Researcher: An arginine stands out at this site, a positive charge among greasy helical side chains. The target is an anti-sigma factor antagonist from Alphaproteobacteria, possibly just one domain of it.

Target sequence: MNMTEEMRGEVLVLRLAEARLDASKAPALREELIRRVEAGHDRIVLDLSATEFMDSSGLGALVSGLKRMGARGTLAIAGAQGAVARLFQLTRMDRVFALHPSTDAALAQFGV

Starting nanobody: QVQLQESGGGLVQAGGSLRLSCAASGNTDSIVIMGWYRQAPGKEREFVAGINIQGGTDYADSVKGRFTISRDNAKNTVYLQMNSLKPEDTAVYYCAVDTFDPDSGYDETDYWGQGTQVTVSS

Backbone model:
Amino acid sequence: MNMTEEMRGEVLVLRLAEARLDASKAPALREELIRRVEAGHDRIVLDLSATEFMDSSGLGALVSGLKRMGARGTLAIAGAQGAVARLFQLTRMDRVFALHPSTDAALAQFGV
Amino acid sequence: QVQLQESGGGLVQAGGSLRLSCAASGNTDSIVIMGWYRQAPGKEREFVAGINIQGGTDYADSVKGRFTISRDNAKNTVYLQMNSLKPEDTAVYYCAVDTFDPDSGYDETDYWGQGTQVTVSS
């Protein structure tokens, strides 16, 4: 999976370099998210600004990460735009995910 | 399939407190929001409070500052702490859940409990 990571204080920033998050990529994304949650990361920003398309399989991977983290932590989504932003809105998953216009905005919410 | 069981309702004097519980069983992995709704006689069912799987909460304006929703993730149980109760809080309180499944998508208020009566006397 094409992804970079960076620690900003106690927040893990994951920048996805995948144009499409569909059934072909969702299992890998789920594994990467769960692995980092199990390693003890409880504050994660996932930057989706390079992603142009996502379907319900991609959303399912994100939900799996949220469920593994539970109420003890936060998975914030940054930079969702175009069709990806519309998917969150149309599915009402903007009620479930913390959405931010950019990684910098998400980090500000964590006080970084 | 998700099954919901409410408890904790009863009769209480105005200014008193009650704590409602709702335990979820069955396919609880699909749950993304748990919440409380209420219906007084002759009125439409209305939203009271909700909590998502990240711990984010939402409240109806009529209960803000008096009611607190919380969740025990290990038990798939949601609680509603109701303080400073008023006669107008008298209603049947229902637990409901929103679900998400990659095959069927997001379903708002997909499953409901049978309800528990709260009666607030003056």
């Amino acid at each position: 999976m094409n992804m970079t990571e960076e620690m900003r204080g106690e927040v893990l920033v994951l920048r996805l370099a995948e144009a499409r998050l569909d059934a072909s990529k969702a299992p890998a994304l789920r594994e990467e998210l769960i692995r980092r949650v199990e390693a003890g990361h409880d504050r994660i920003v996932l930057d989706l600004s390079a992603t142009e398309f996502m379907d319900s399989s991609g959303l399912g991977a994100l939900v799996s990460g949220l469920k593994r983290m539970g109420a003890r932590g936060t998975l914030a989504i940054a930079g969702a735009q175009g069709a990806v932003a519309r998917l969150f809105q149309l599915t009402r998953m903007d009620r479930v995910f913390a959405l931010h216009p950019s990684t910098d905005a998400a980090l500000a919410q964590f006080g970084v | 399939q998700v099954q919901l069981q409410e408890s904790g309702g009863g009769l209480v004097q105005a200014g008193g407190s009650l704590r409602l519980s709702c335990a979820a069983s069955g396919n609880t992995d699909s749950i993304v929001i748990m919440g409380w709704y209420r219906q007084a006689p002759g009125k439409e069912r209305e939203f009271v409070a909700g909590i998502n799987i990240q711990g984010g909460t939402d409240y109806a304006d009529s209960v803000k500052g008096r009611f607190t929703i919380s969740r025990d993730n290990a038990k798939n149980t949601v609680y509603l702490q109701m303080n400073s109760l008023k006669p107008e809080d008298t209603a049947v309180y229902y637990c409901a859940v929103d679900t998400f499944d990659p095959d069927s998508g997001y379903d708002e208020t997909d499953y409901w409990g049978q309800g528990t009566q709260v009666t607030v006397s003056s």

How do they meet?

Modeller: Every structure and binding effect here is a prediction, and none is an experimental result. Numbering runs sequentially along each chain, not by an antibody scheme. The arginine is the target's Arg95, which forms salt bridges with Asp98 and Glu108 in the binder's CDR3. Phe100 and Tyr106 of that loop lie against the target's helices, while CDR1 and CDR2 gather around target Leu66, Lys67 and Val96.

Researcher: What do p.Val32Thr and p.Ile33Leu do in the binder's CDR1?

Modeller: They are expected to reduce affinity greatly. Both original residues touch target Val96, and Ile33 also meets Arg95, but the mutant cannot be placed reliably. Either the added hydroxyl or the shifted branch might upset this nonpolar contact.

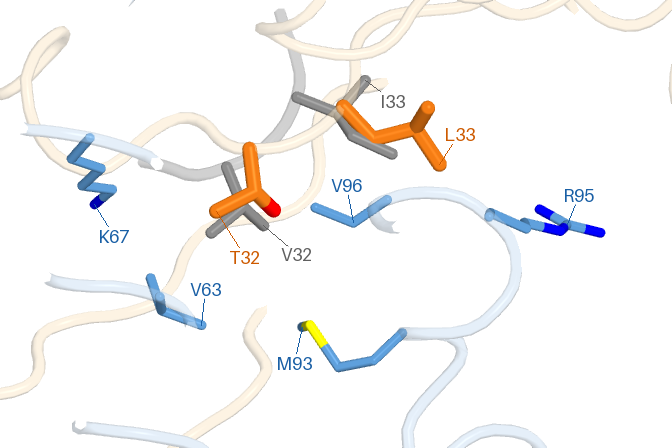
Binder mutations p.Val32Thr and p.Ile33Leu near target Val63, Lys67, Arg95 and Val96, with old side chains gray, new ones orange and target residues blue. Dashes in these pictures mark polar contacts in a single prediction; some don't hold up in repeat predictions, and the text doesn't count them.

Researcher: And p.Asp107Leu with p.Glu108Val, in CDR3?

Modeller: That mutant is superior by the score and becomes the best design so far. Asp107 has no stable contact, whereas Leu107 lies against target Arg92, Met93 and Val96 and forms a backbone-to-backbone hydrogen bond with Thr91. Val108 gives up the salt bridges to Arg92 and Arg95, and binder Tyr106 moves from Arg92 and Met93 to Leu90. The new hydrophobic packing plausibly outweighs the lost charge pairs, though the mutations are not separated.

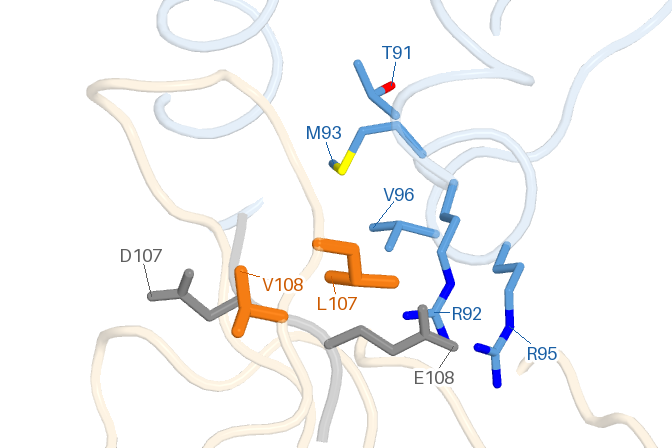
Mutations p.Asp107Leu and p.Glu108Val by target Thr91, Arg92, Met93, Arg95 and Val96, with the old binder laid onto the new pose.

Researcher: What about p.Asp98Glu, also in CDR3?

Modeller: Predicted affinity is about unchanged, so it is not kept. The longer acid makes the same salt bridge to target Arg95, while binder Tyr106 slips off target Leu90.

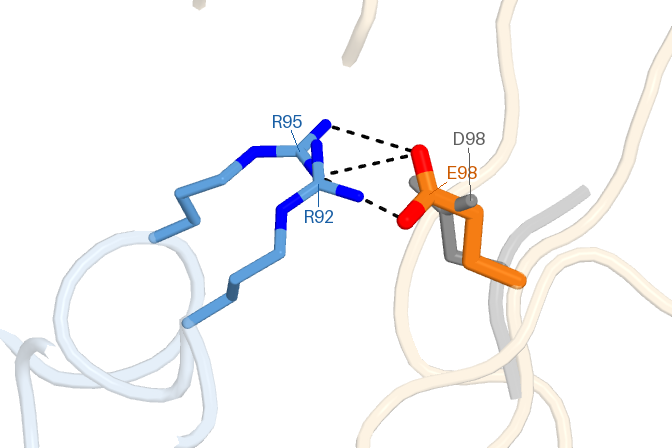
Mutation p.Asp98Glu beside target Arg92 and Arg95.

Researcher: Suppose that loop takes p.Asp98Arg and p.Tyr106Arg.

Modeller: The result is far inferior by the score. No trustworthy pose emerges to replace the Asp98 salt bridge and the packing of Tyr106 on target Leu90 and Thr91. Repulsion between Arg98 and target Arg95 is a likely cause, but this pair cannot establish it.

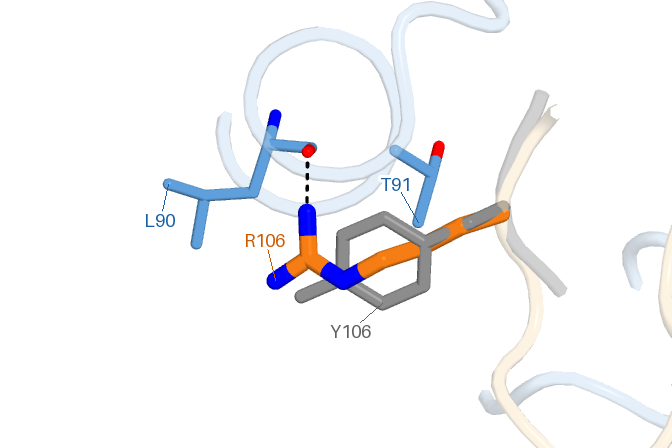
Mutation p.Tyr106Arg near target Leu90 and Thr91.

Researcher: How does p.Asp29Ser in CDR1 fare with p.Asp98Glu?

Modeller: It scores about level with the best design so far, which stays. Binder residue 29 only grazes target Lys67 as either aspartate or serine, and Glu98 preserves the bridge to Arg95.

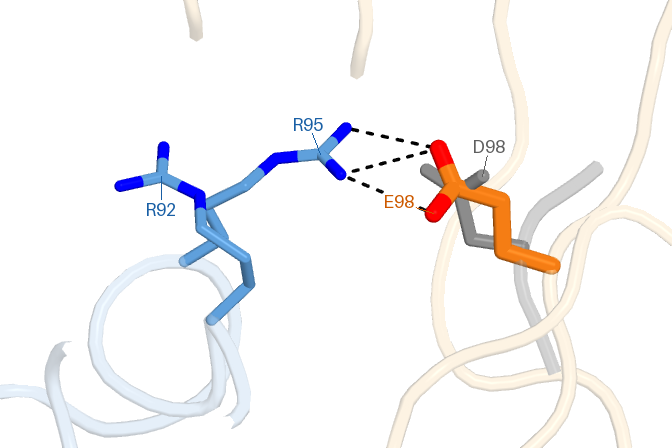
Mutation p.Asp98Glu with target Arg92 and Arg95.

Researcher: What follows from p.Val32Pro and p.Tyr106Leu?

Modeller: A large reduction in affinity is expected. Pro32 still touches target Val96, but Leu106 holds only Thr91, losing Leu90. Binder Phe100 leaves target Leu59 and Gly60, and Leu107 loses its backbone bond. Proline's rigid backbone or the missing aromatic ring could be unsettling the loops.

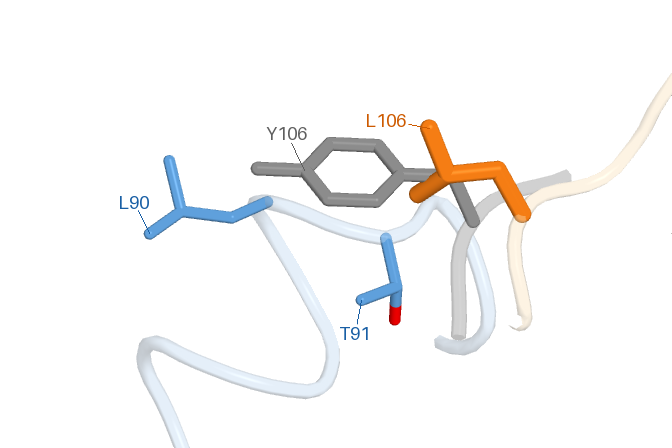
Mutation p.Tyr106Leu by target Leu90 and Thr91.

Researcher: Take p.Asp29Asn together with p.Phe100Leu.

Modeller: By the score, this mutant is greatly inferior. Its position on the target is uncertain. Asp29 hardly reaches target Lys67, whereas Phe100 covers Leu59, Gly60, Val63 and Met93, so I suspect the loss of the ring more.

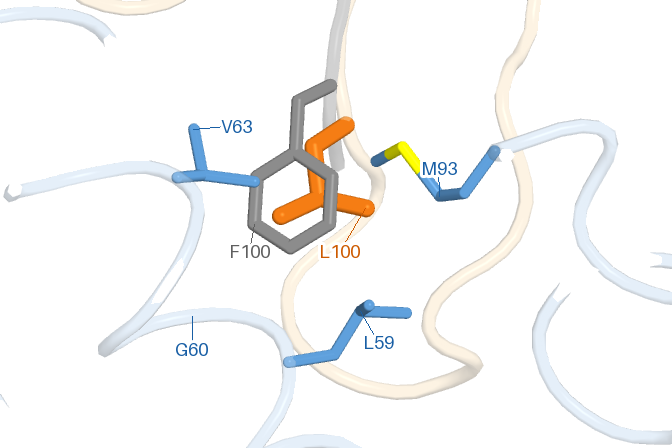
Mutation p.Phe100Leu among target Leu59, Gly60, Val63 and Met93.

Researcher: What if p.Asp98Glu comes with p.Thr109Val in CDR3?

Modeller: The pair is expected to enhance affinity, and both mutations are carried forward. Glu98 keeps the bridge to target Arg95, and binder Asp58 adds another, although Leu107 loses its backbone bond. Thr109 brushes target Arg92, while Val109 has no lasting contact. Since p.Asp98Glu alone is neutral, the valine seems to matter, perhaps with the glutamate, but its own contacts don't show why.

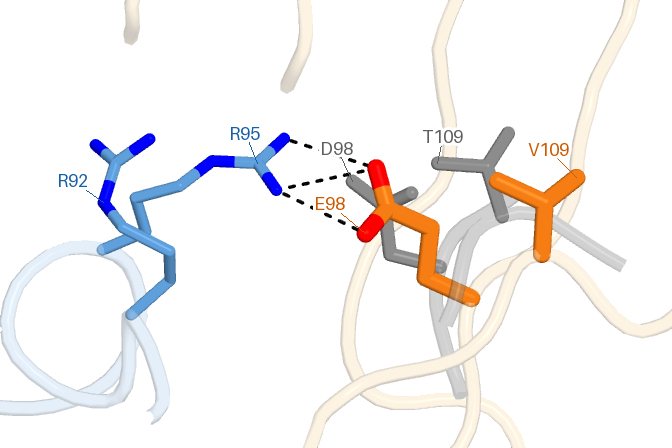
Mutations p.Asp98Glu and p.Thr109Val near target Arg92 and Arg95.

Researcher: How do p.Asp29Ser and p.Leu107Ser compare with that?

Modeller: They are expected to reduce affinity sharply. Leu107 rests on target Met93 and Val96, but Ser107 finds no steady partner, and the pose shifts. Ser29 gains a backbone hydrogen bond to target Lys67 and Glu98 a bridge to Arg92, while the Asp58 bridge goes. As p.Asp29Ser is tolerated earlier, the small polar side chain at 107 is the likelier cause.

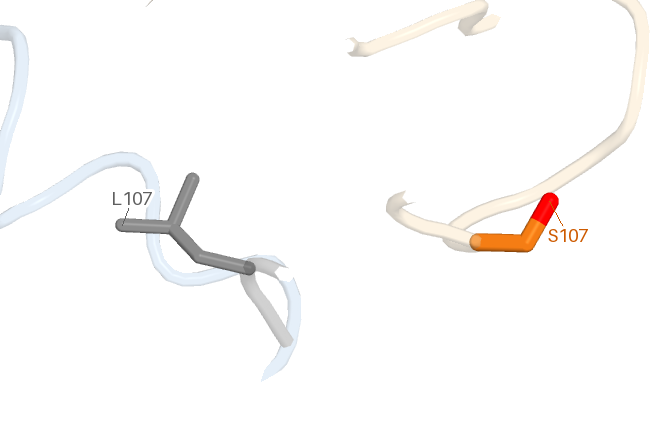
Mutation p.Leu107Ser, with the old binder laid onto the new pose and no target residue near enough to draw.

Researcher: And p.Phe100Leu by itself?

Modeller: It is inferior by the score. Leucine retains only target Val63, giving up Leu59, Gly60 and Met93, and a new backbone hydrogen bond between binder Asp103 and target Ser56 doesn't compensate. This patch apparently needs a broad ring, which can lie close to a helix where glycine leaves room.

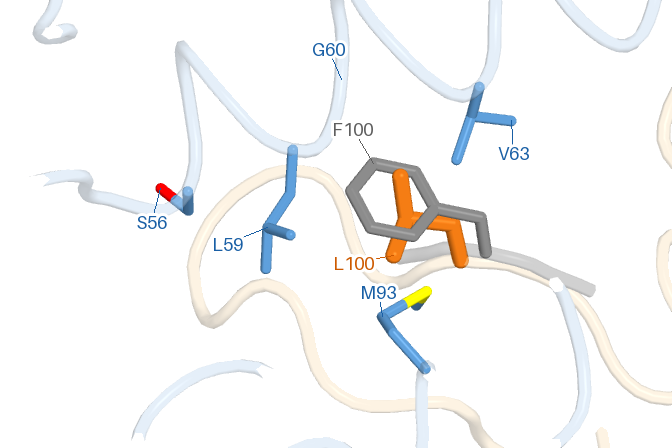
Mutation p.Phe100Leu with target Ser56, Leu59, Gly60, Val63 and Met93.

Researcher: Back in CDR1, what does p.Val32Leu do?

Modeller: It is expected to enhance affinity, making this the best design so far. Valine touches only target Val96, but leucine also reaches Val63 and Lys67. Binder Leu107 regains its backbone bond to target Thr91 and packs against Arg95. The extra carbon probably fills space between the helices, and lysine's long stem offers nonpolar surface despite its charged tip.

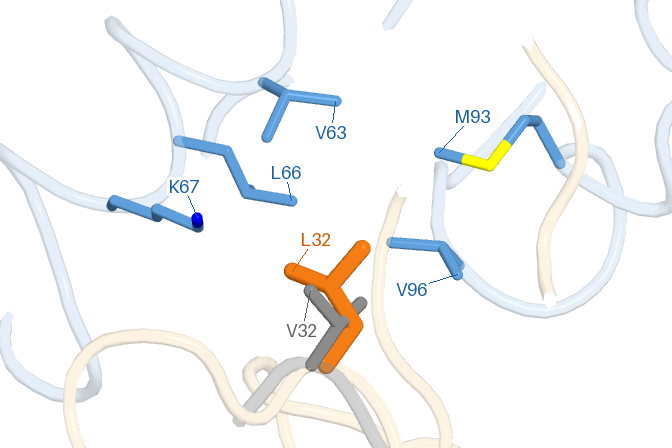
Mutation p.Val32Leu among target Val63, Leu66, Lys67, Met93 and Val96.

Researcher: Then how about p.Leu32Phe with p.Phe100Tyr?

Modeller: That combination scores as inferior. Phe32 adds target Leu66 and Met93 to the leucine's contacts, but Tyr100 loses Leu59 and Gly60, and binder Leu107 leaves Arg95. The two rings may crowd each other over Val63 and Met93, or the hydroxyl may suit the nonpolar patch poorly.

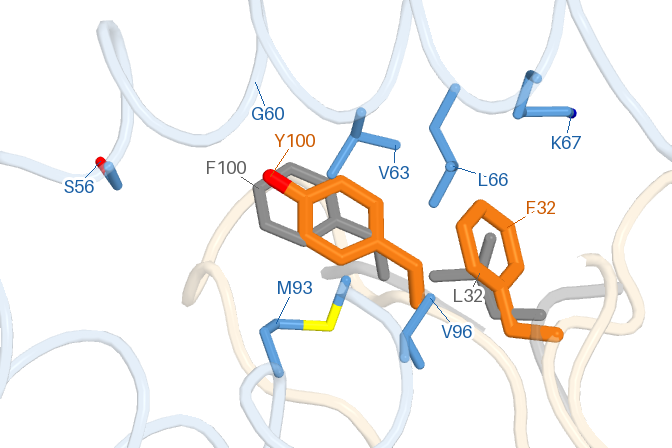
Mutations p.Leu32Phe and p.Phe100Tyr near target Gly60, Val63, Leu66, Lys67, Met93 and Val96.

Researcher: What happens with p.Gly105Leu in CDR3?

Modeller: Affinity is expected to be much reduced. Gly105 skims target Ser56, Leu59, Thr91 and Met93. Leucine packs against Ser56, but binder Leu32 loses Val63, Phe100 loses Gly60, and Leu107 loses its backbone bond. The loop probably needs glycine's small size or backbone freedom to sit this close.

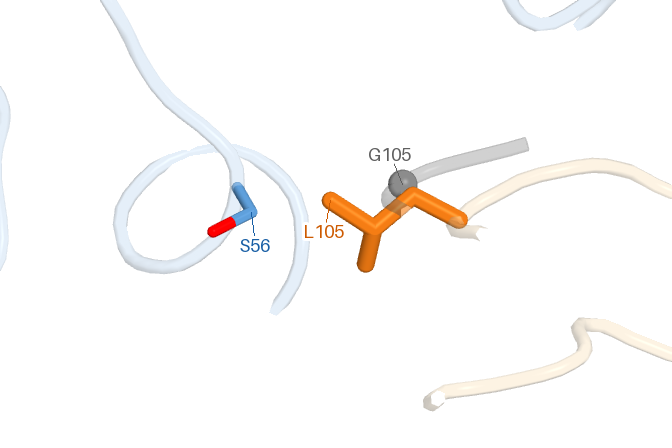
Mutation p.Gly105Leu beside target Ser56.

Researcher: And restoring two starting residues, with p.Leu107Asp and p.Val109Thr?

Modeller: This mutant is far inferior by the score. Asp107 keeps neither the leucine's backbone bond to target Thr91 nor its packing on Arg92, Met93, Arg95 and Val96. Residue 109 stays clear of the target either way, and a new bridge from binder Asp110 to target Arg92 is no rescue. Like the serine result, this suggests that 107 should be hydrophobic, though both mutants carry a second mutation.

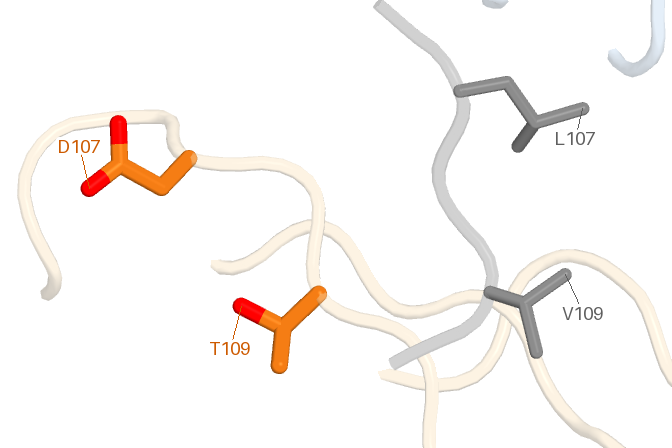
Mutations p.Leu107Asp and p.Val109Thr, with the old binder laid onto the new pose and no target residue near enough to draw.

Researcher: What is predicted for p.Tyr106Phe?

Modeller: Essentially no change in affinity, and tyrosine stays. Either ring lies against target Leu90 and Thr91, so the hydroxyl seems dispensable.

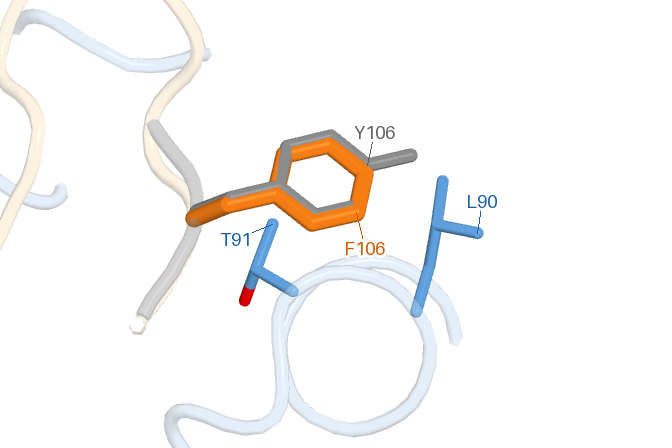
Mutation p.Tyr106Phe against target Leu90 and Thr91.

Researcher: In CDR2, how does p.Ile53Val do?

Modeller: It is roughly equal by the score and is not adopted. Valine touches target Leu66 just as isoleucine does. Nearby, binder Asn73 picks up target Ala71 while binder Gln54 lets go of Thr74.

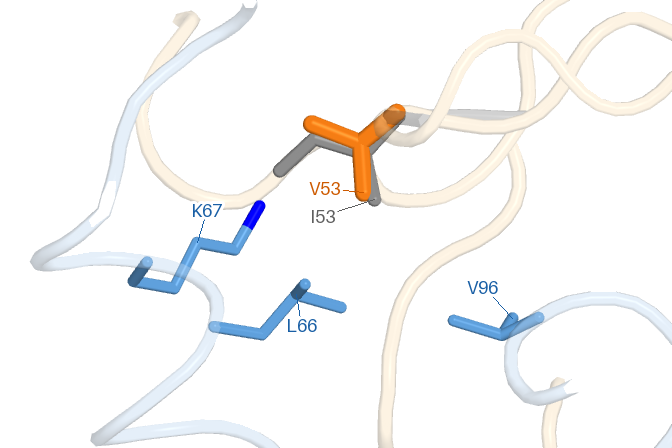
Mutation p.Ile53Val near target Leu66, Lys67 and Val96.

Researcher: Consider p.Asp29Ser paired with p.Tyr106Arg.

Modeller: Expected affinity hardly moves, so neither is kept. Ser29 remains at the fringe of target Lys67, and Arg106 holds Thr91 without Leu90. A ring at 106 thus appears optional in this background. That points to p.Asp98Arg in the earlier double-arginine mutant, and perhaps to proline in the one with p.Tyr106Leu, although the design has changed since.

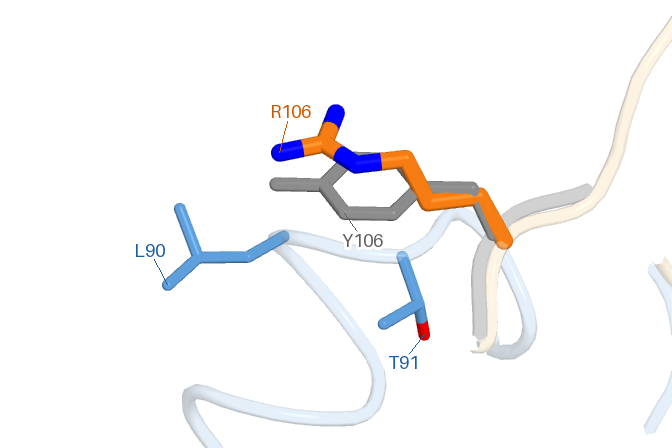
Mutation p.Tyr106Arg beside target Leu90 and Thr91.

Researcher: What about p.Asp103Tyr in CDR3?

Modeller: The score is much the same, and aspartate remains. Both side chains make only glancing contact with target Ser56, so the ring presumably finds little to bury against.

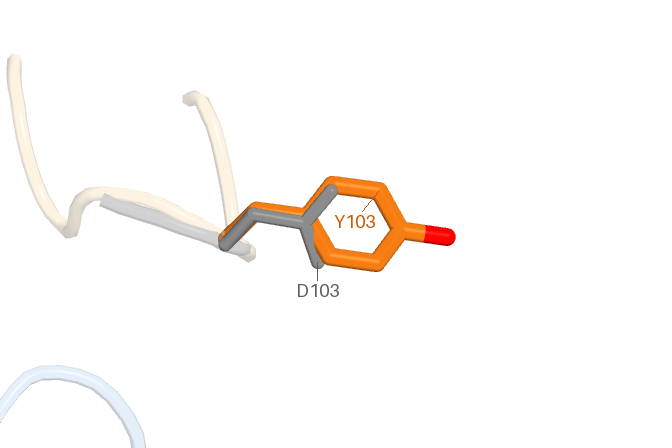
Mutation p.Asp103Tyr, with no target residue close enough to draw.

Researcher: And p.Ile53Tyr with p.Glu98Gln?

Modeller: Together they are expected to reduce affinity. Tyr53 extends from target Leu66 to Lys67, Gly70 and Ala71, and binder Asp29 and Ile31 gain backbone hydrogen bonds to Lys67. Neutral Gln98, however, loses the salt bridge and scarcely meets Arg95. The missing charge is a plausible cause, though the bulky tyrosine may contribute.

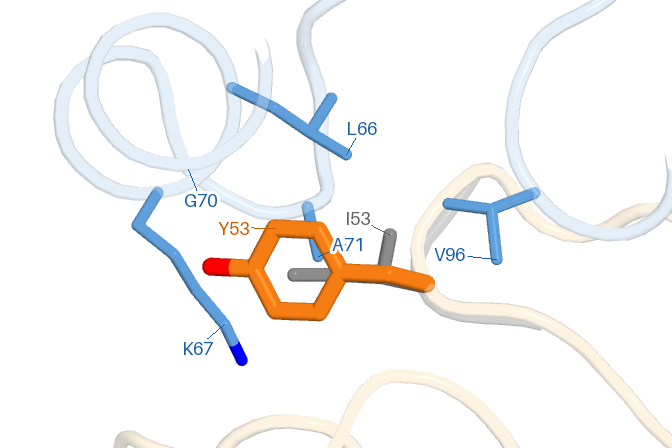
Mutation p.Ile53Tyr near target Leu66, Lys67, Gly70, Ala71 and Val96.

Researcher: Which design comes out best overall?

Modeller: The one carrying p.Val32Leu, p.Asp98Glu, p.Asp107Leu, p.Glu108Val and p.Thr109Val. It is far superior to the start by the score, and its interface is predicted with confidence.

Final nanobody: QVQLQESGGGLVQAGGSLRLSCAASGNTDSILIMGWYRQAPGKEREFVAGINIQGGTDYADSVKGRFTISRDNAKNTVYLQMNSLKPEDTAVYYCAVETFDPDSGYLVVDYWGQGTQVTVSS

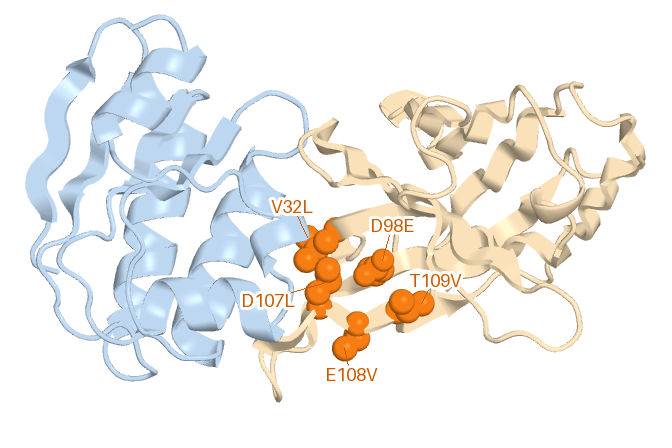
The whole final complex, with the target pale blue, the binder pale orange and side chains that differ from the start as orange spheres.

Researcher: So what does this target want from a binder?

Modeller: The predictions favor hydrophobic cover for its helices and an acid facing Arg95. On the binder, that means leucine at 32 against Val63, Lys67 and Val96, phenylalanine at 100 over Leu59, Gly60, Val63 and Met93, and leucine at 107 across Arg92, Met93, Arg95 and Val96. Position 98 takes aspartate or glutamate, and the favored design pairs glutamate with valines at 108 and 109. Binder Ile33, Asn52, Ile53 and Gln54 complete the interface, with Asn52 and Gln54 hydrogen bonding to the target's backbone. Positions 29, 53, 103 and 106 tolerate some substitutions.

The predictions disfavor replacing Gly105 with something bulky or Phe100 with leucine. With less certainty, because those mutations come in pairs, they also disfavor a small polar or acidic residue at 107, a neutral or positive one at 98, and threonine or proline at 32. Extra contacts are no guarantee of better predicted affinity when these central ones are disturbed.